# A nanobody interface on a LuxR-family regulator

The target was a LuxR-family two-component transcriptional regulator from Chitinophagaceae, possibly a single domain of the protein. The site combined a loop bearing two phenylalanines with the neighbouring helices. All structures and outcomes were computed, so every effect on binding is a prediction.

Target sequence: MPDTRYIAIVDDHTMFRKGLAALVNLFPRYEVLFQASDGREMIERLKYQRLPDIILLDVTMPRMDGYEAAEWLRQHQPDIHVLALSTMESEIAIIKMIRHGAKGYILKDAEPEELKLAFDEVCSRGFFFNDLVTRKVMQSISQLVNENSPLHALVKLSQRELEFIRRACSEKSYQEIAKEMFVSERTVDGYREALFRKLNVSTRVGLVLYAVKHNLVVI

Starting nanobody: QVQLQESGGGLVQAGDSLRLSCAASGRAFGIVIGGWFRQAPGKEREFVAASSVASSVEDSVKGRFTISRNNAKNTVYLQMNSLKPEDTAVYYCVALAEDDSDAETFLDGFDYWGQGTQVTVSS

The two are predicted to dock like this:
Amino acid sequence: MPDTRYIAIVDDHTMFRKGLAALVNLFPRYEVLFQASDGREMIERLKYQRLPDIILLDVTMPRMDGYEAAEWLRQHQPDIHVLALSTMESEIAIIKMIRHGAKGYILKDAEPEELKLAFDEVCSRGFFFNDLVTRKVMQSISQLVNENSPLHALVKLSQRELEFIRRACSEKSYQEIAKEMFVSERTVDGYREALFRKLNVSTRVGLVLYAVKHNLVVI
Amino acid sequence: QVQLQESGGGLVQAGDSLRLSCAASGRAFGIVIGGWFRQAPGKEREFVAASSVASSVEDSVKGRFTISRNNAKNTVYLQMNSLKPEDTAVYYCVALAEDDSDAETFLDGFDYWGQGTQVTVSS
Repeated sequence: MPDTRYIAIVDDHTMFRKGLAALVNLFPRYEVLFQASDGREMIERLKYQRLPDIILLDVTMPRMDGYEAAEWLRQHQPDIHVLALSTMESEIAIIKMIRHGAKGYILKDAEPEELKLAFDEVCSRGFFFNDLVTRKVMQSISQLVNENSPLHALVKLSQRELEFIRRACSEKSYQEIAKEMFVSERTVDGYREALFRKLNVSTRVGLVLYAVKHNLVVI
Repeated sequence: QVQLQESGGGLVQAGDSLRLSCAASGRAFGIVIGGWFRQAPGKEREFVAASSVASSVEDSVKGRFTISRNNAKNTVYLQMNSLKPEDTAVYYCVALAEDDSDAETFLDGFDYWGQGTQVTVSS
């Protein structure tokens, strides 16, 4: 078939992933190239197979989540179109996936016709955002561009920075946090300095108060 | 860089219609999301309508306002029918375009705003 497009599916829910692959293989001009259960398996398969045109990428996965996987693809394989696939409608989830390079965001309960449309639109225009996603993005836009807004700061935090915040909301020393995160103390200093700048806080106490105020942790 | 130019504003009477246009120029290859915000005196900017694959409009103007686009001309339109005095505002166009040469991420392109066009609806 001319113009066959190849799809990879990265999702940790086995039954859903396999059912989705069967559905996609029914679409004319689309074929599932491979499946993976997480971002690390995705990366391994990309080393040894032809590159897909589109990756359907689950947001919540063990070991390497959808945000991390999308960022890796943005840096290493930018020509692959990433479509986020999620049960989550939250503004934060949508905005973070887009910031990490996703070209579309599809809810897992979408009809098959919407999934086919998403493939067609991404291949032809380079993006797909349905009415719900478009509304959430546009309704949040003033917060996204306002450097003082909590949403602006929160969508710019990396997963590692978020992990550092959660661990810093404790009595642990920075040395203990570095050990738990498998990084150097210099790397932890980097997280701290970046977070102080991004969140406009000056101390660890300030960081903890910010995290509690904005529900980044539960105490 | 993307430059946006609004047109079509003006003074009208309640019940009249207006059509606003927003043309994108520069190195834009196409509008990904095009939309409109408005700001009445003393108020914050509020969302009016946006178009990507499908259109989306704010509930208070649903049924009166329609958004459309001409991708070949990189132009987004806002058709405003049955205008009311409370629709009086400066209307701003916003767009996300495909030109990624000047932006770090997809969302950084939302820095492209028009200068605004005044719509005034007299009673």

Residues are numbered sequentially along each chain, without an antibody numbering scheme. Initially, the nanobody's CDR1 and CDR2 met the target's F127–F129 loop, CDR3 reached target I95, I98 and R99, and framework aromatics covered target M138 and I141. Each mutant was made from, and compared with, the incumbent, the best design up to that point.

## CDR2 and CDR1 at the target loop

The predicted result of S52L was a setback. In CDR2, S52 had hydrogen-bonded to the backbone of target F129 and to target T134, whereas the mutant could not be placed reliably on the target. Leucine is larger and has no hydroxyl, so it probably suited this polar niche poorly.

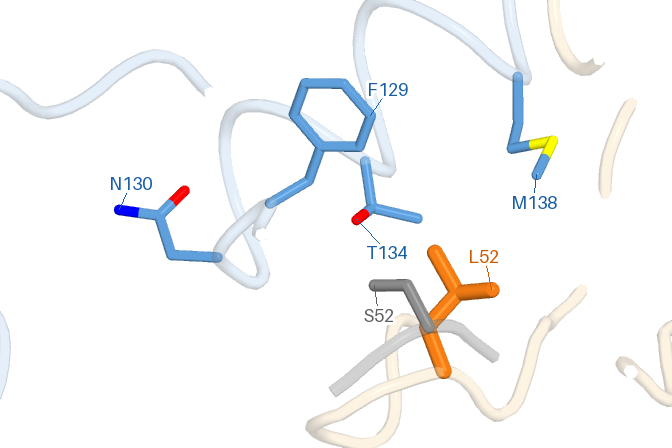
S52L is shown beside target F129, N130, T134 and M138, with the old side chain gray, the new one orange and target residues blue. Only one of the repeated predictions is pictured each time, with dashes for its possible hydrogen bonds; some don't hold up in repeat predictions, and the text doesn't count them.

With G30L, predicted affinity improved over the incumbent. The CDR1 glycine had made no consistent contact, but leucine lay against target F127, plausibly burying part of its ring. CDR2 also rearranged, gaining contacts with target R125 and N130 while losing hydrogen bonds to target D131 and R135. G30L was carried forward.

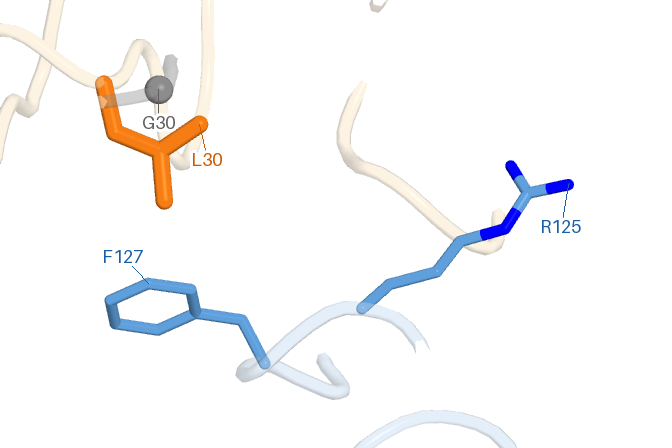
G30L is shown with target R125 and F127, the old binder overlaid on the new pose.

The modelled grip of S52Y/E58L loosened sharply. Both CDR2 residues had formed hydrogen bonds, S52 with target F129 and T134, and E58 through its backbone with target R135. No dependable binding pose emerged for the mutant. Crowding by tyrosine would agree with the S52L result, although E58L may have contributed.

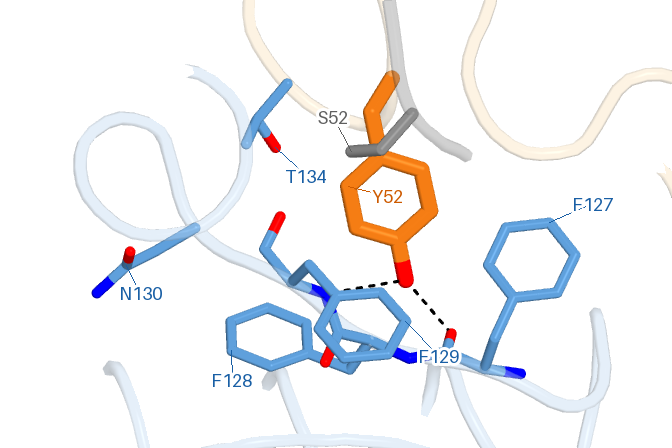
S52Y is shown with target F127, F128, F129, N130 and T134.

## The CDR3 margin and the CDR1 stretch

Introducing T105Y lowered predicted binding. The CDR3 threonine had no lasting contact, and tyrosine only grazed target V155, while binder F106 gained contact with target R99. These changes did not explain the decline.

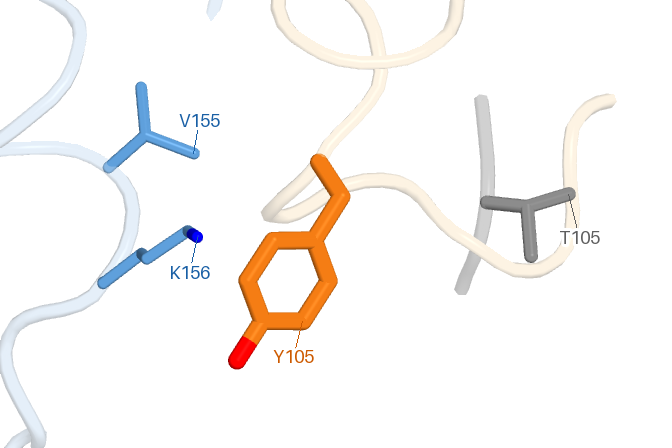
T105Y is shown with target V155 and K156, the old binder overlaid on the new pose.

When V32A/G34Y was applied, the computed interaction strengthened. In CDR1, alanine kept valine's contacts with target F127 and F129, and tyrosine, like glycine before it, only brushed target M138. Binder S56 and V57 regained hydrogen bonds to target R135, while CDR2 gave up contacts with target R125 and N130. The pair may have seated the loops better, but neither mutation could be credited alone. Both were carried forward.

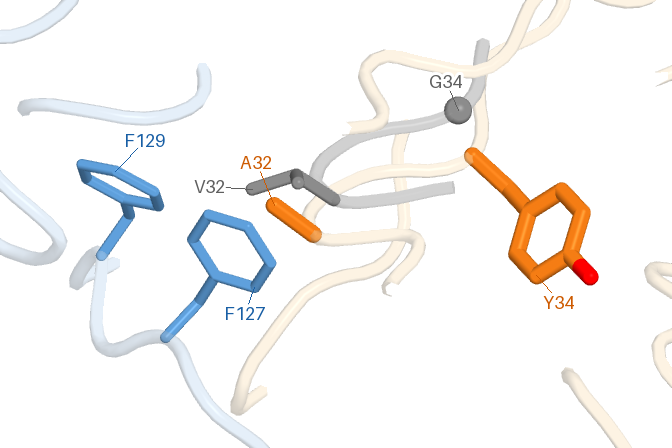
V32A/G34Y is shown with target F127 and F129.

A32V/Y34P amounted to a large predicted setback. The restored valine touched target I98 and F129 instead of F127 and F129, and proline remained marginal to target M138. Binder S52 lost both hydrogen bonds, although V53 and N71 formed new ones to the target backbone. Earlier incumbents had tolerated V32, making proline the likelier cause: it restricts the backbone and lacks an amide hydrogen. Its effect was not isolated, however.

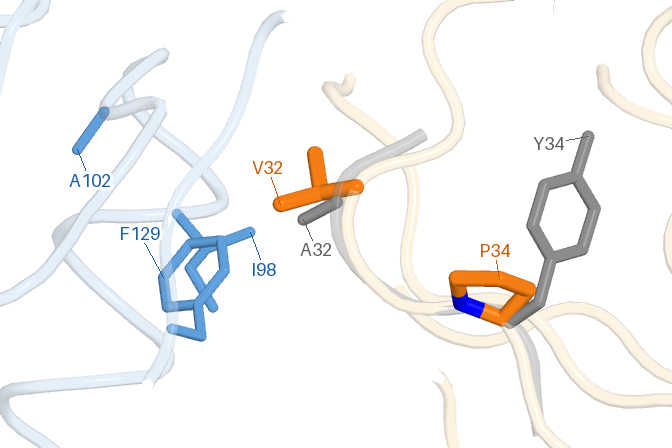
A32V/Y34P is shown with target I98, A102 and F129, the old binder overlaid on the new pose.

For F29S, predicted affinity diminished against the incumbent. Neither side chain at this CDR1 position engaged the target consistently, yet binder S56 and V57 lost their hydrogen bonds to target R135. The phenylalanine may have supported the binding loops from within the nanobody.

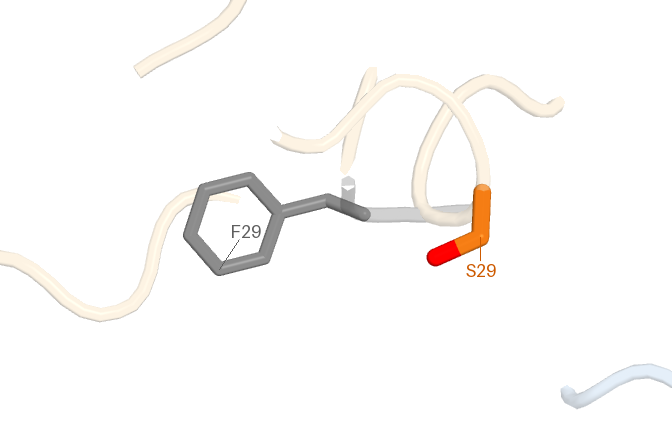
F29S is shown on the overlaid old and new binders, with no target residue near enough to draw.

## CDR3 and CDR2 along the helices

The modelled grip of E98L/F106S neither tightened nor loosened appreciably. In CDR3, E98 had formed a salt bridge with target K103 and touched target F127, whereas leucine merely rested against K103. Binder F106 had contacted target I95 and hydrogen-bonded through its backbone to target R99, which serine only skimmed. The pose shifted and binder L30 reached target G126, perhaps offsetting the losses. The incumbent was kept.

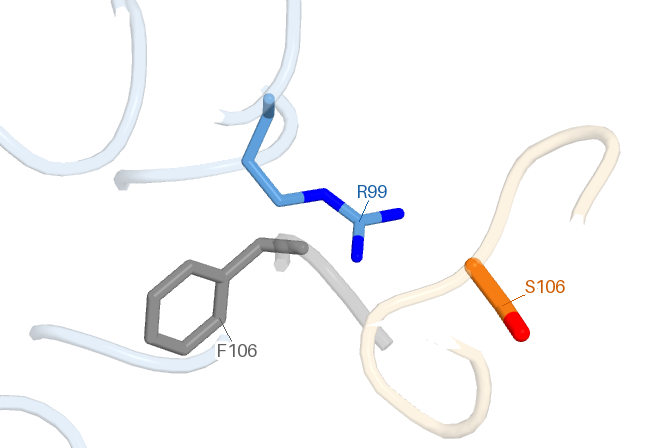
F106S is shown with target R99, the old binder overlaid on the new pose.

Introducing S52M greatly lowered predicted binding. Methionine could not reproduce serine's hydrogen bonds to target F129 and T134, and the mutant's placement was again uncertain. Flexible, branched and aromatic replacements had now all fared poorly, suggesting a need for a small side chain with a well-placed hydroxyl.

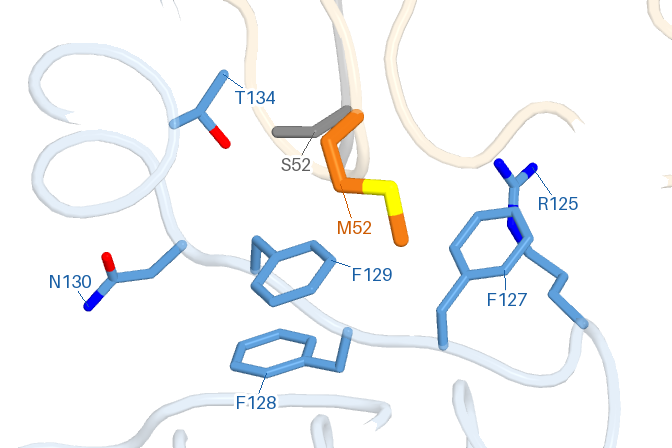
S52M is shown with target R125, F127, F128, F129, N130 and T134.

With S56V/D100Y applied, the computed interaction strengthened greatly. In CDR2, valine exchanged serine's hydrogen bond to target R135 for close contact with target T134 and R135. In CDR3, D100 had made no stable contact, whereas tyrosine lay against target I98 and F129 and hydrogen-bonded to the backbone of target A102. Its ring and hydroxyl appeared well matched to a hydrophobic patch edged by polar backbone.

The pose also shifted, bringing binder framework residues E44 and R45 against target N146, and R45 against target V145. The bonds from binder V57 to target R135 and from binder E98 to target K103 were lost. The gain could not be divided between the two mutations, and both were carried forward.

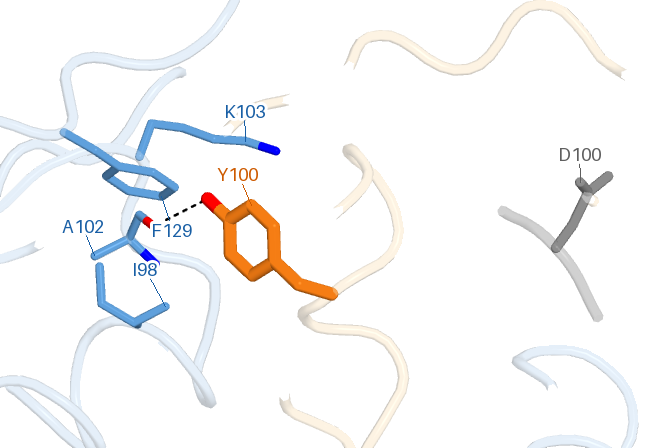
D100Y is shown with target I98, A102, K103 and F129, the old binder overlaid on the new pose.

F106S alone was predicted to be roughly neutral. Phenylalanine had covered target I95 and R99, while serine had no persistent partner. In the shifted pose, binder R45 lost its contacts, but binder E58 and E98 formed salt bridges with target R135 and K103, respectively. These may have compensated for the missing ring. The incumbent stayed.

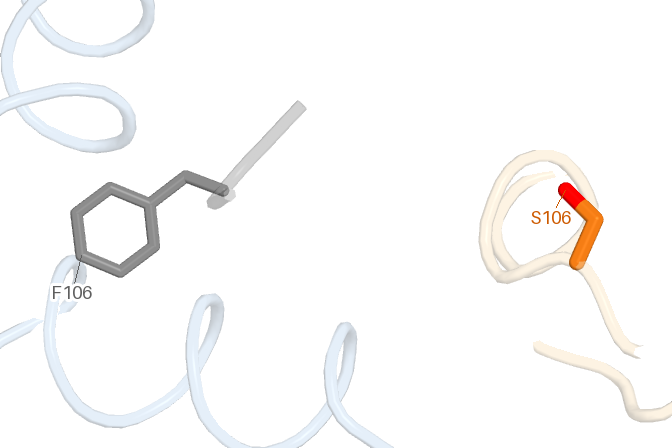
F106S is shown on the overlaid old and new binders, with no target residue near enough to draw.

## Side chains facing the loop and helices

With A32N, predicted affinity fell far below the incumbent's. Asparagine still touched target F127 and F129, but binder L30 lost target F127, V53 lost target N130, and Y100 lost its hydrogen bond to target A102. The returning salt bridge from binder E98 to target K103 did not make up the difference. A polar amide probably fitted badly against two aromatic rings that had accommodated alanine and valine.

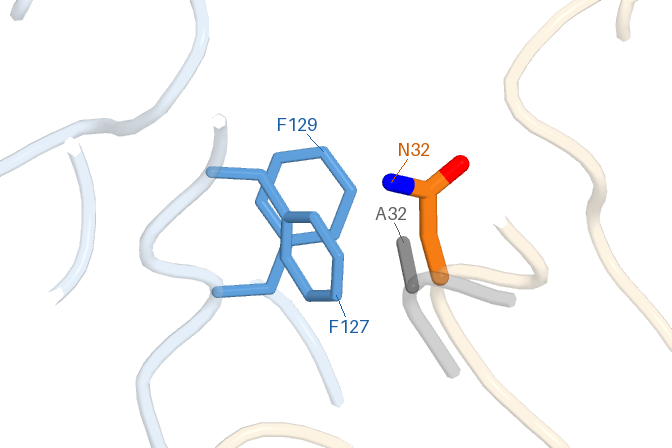
A32N is shown with target F127 and F129.

The modelled grip of S55T/L107F loosened. In CDR2, serine had lacked a regular contact, and threonine only just reached target D131. In CDR3, leucine had touched target L151, whereas phenylalanine lay against target I95, R99 and V137. Meanwhile, binder Y100 lost target I98 and A102, and F106 lost target I95. The larger ring may have displaced its neighbours, although the two mutations were not separated.

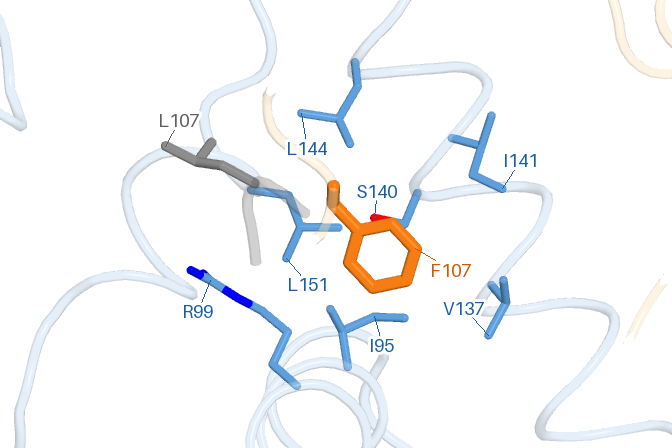
L107F is shown with target I95, R99, V137, S140, I141, L144 and L151.

Introducing V53A/F106S left predicted binding essentially intact. In CDR2, alanine lost valine's contacts with target E121 and N130 but kept target F128 and the backbone-to-backbone hydrogen bond with target F129, which may have mattered more than side-chain size. Binder S106 again left target I95 and R99. The pose shifted, trading the E44 and R45 framework contacts for binder E98's salt bridge with target K103. The incumbent was retained.

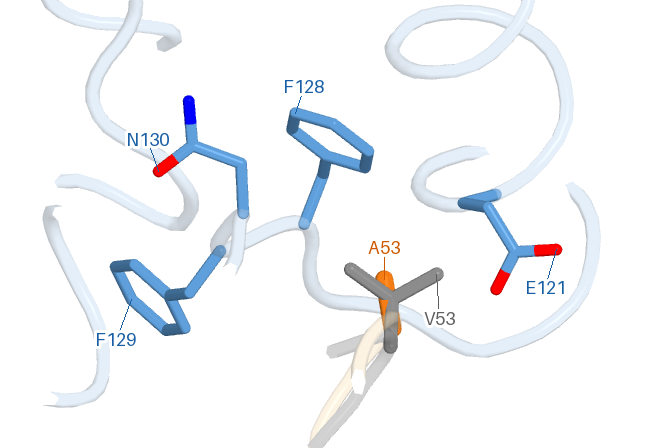
V53A is shown with target E121, F128, F129 and N130.

## The resulting complex

The best design carried G30L/V32A/G34Y/S56V/D100Y. It was predicted to bind far better than the starting nanobody, with a confidently modelled interface.

Final nanobody: QVQLQESGGGLVQAGDSLRLSCAASGRAFLIAIYGWFRQAPGKEREFVAASSVASVVEDSVKGRFTISRNNAKNTVYLQMNSLKPEDTAVYYCVALAEDYSDAETFLDGFDYWGQGTQVTVSS

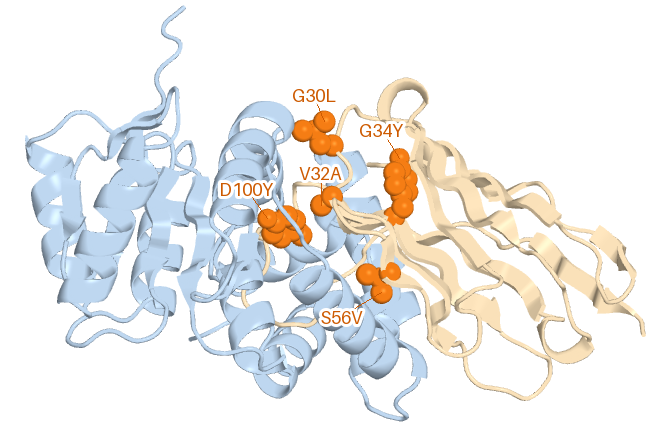
The whole final complex is shown with the target pale blue, the binder pale orange and the side chains that differ from the start as orange spheres.

## What the target favored

The predictions favored close coverage of target F127 and F129, using leucine at binder position 30 and a small nonpolar residue at 32. Serine at binder 52 anchored the loop through hydrogen bonds to target F129 and T134. Binder Y100, filling the patch by target I98 and A102, was favored together with V56, as Y34 was together with A32. Binder I33, F37, F47, A50 and W113 provided hydrophobic cover for the helix around target M138 and I141, though none was varied.

Binder positions 53 and 106 tolerated smaller residues, and the salt bridge to target K103 appeared dispensable. The predictions argued against bulk at binder 52, asparagine at 32, tyrosine at 105 and serine in place of F29. Proline at 34 and phenylalanine at 107 were also disfavored, with less certainty because each came paired with another mutation.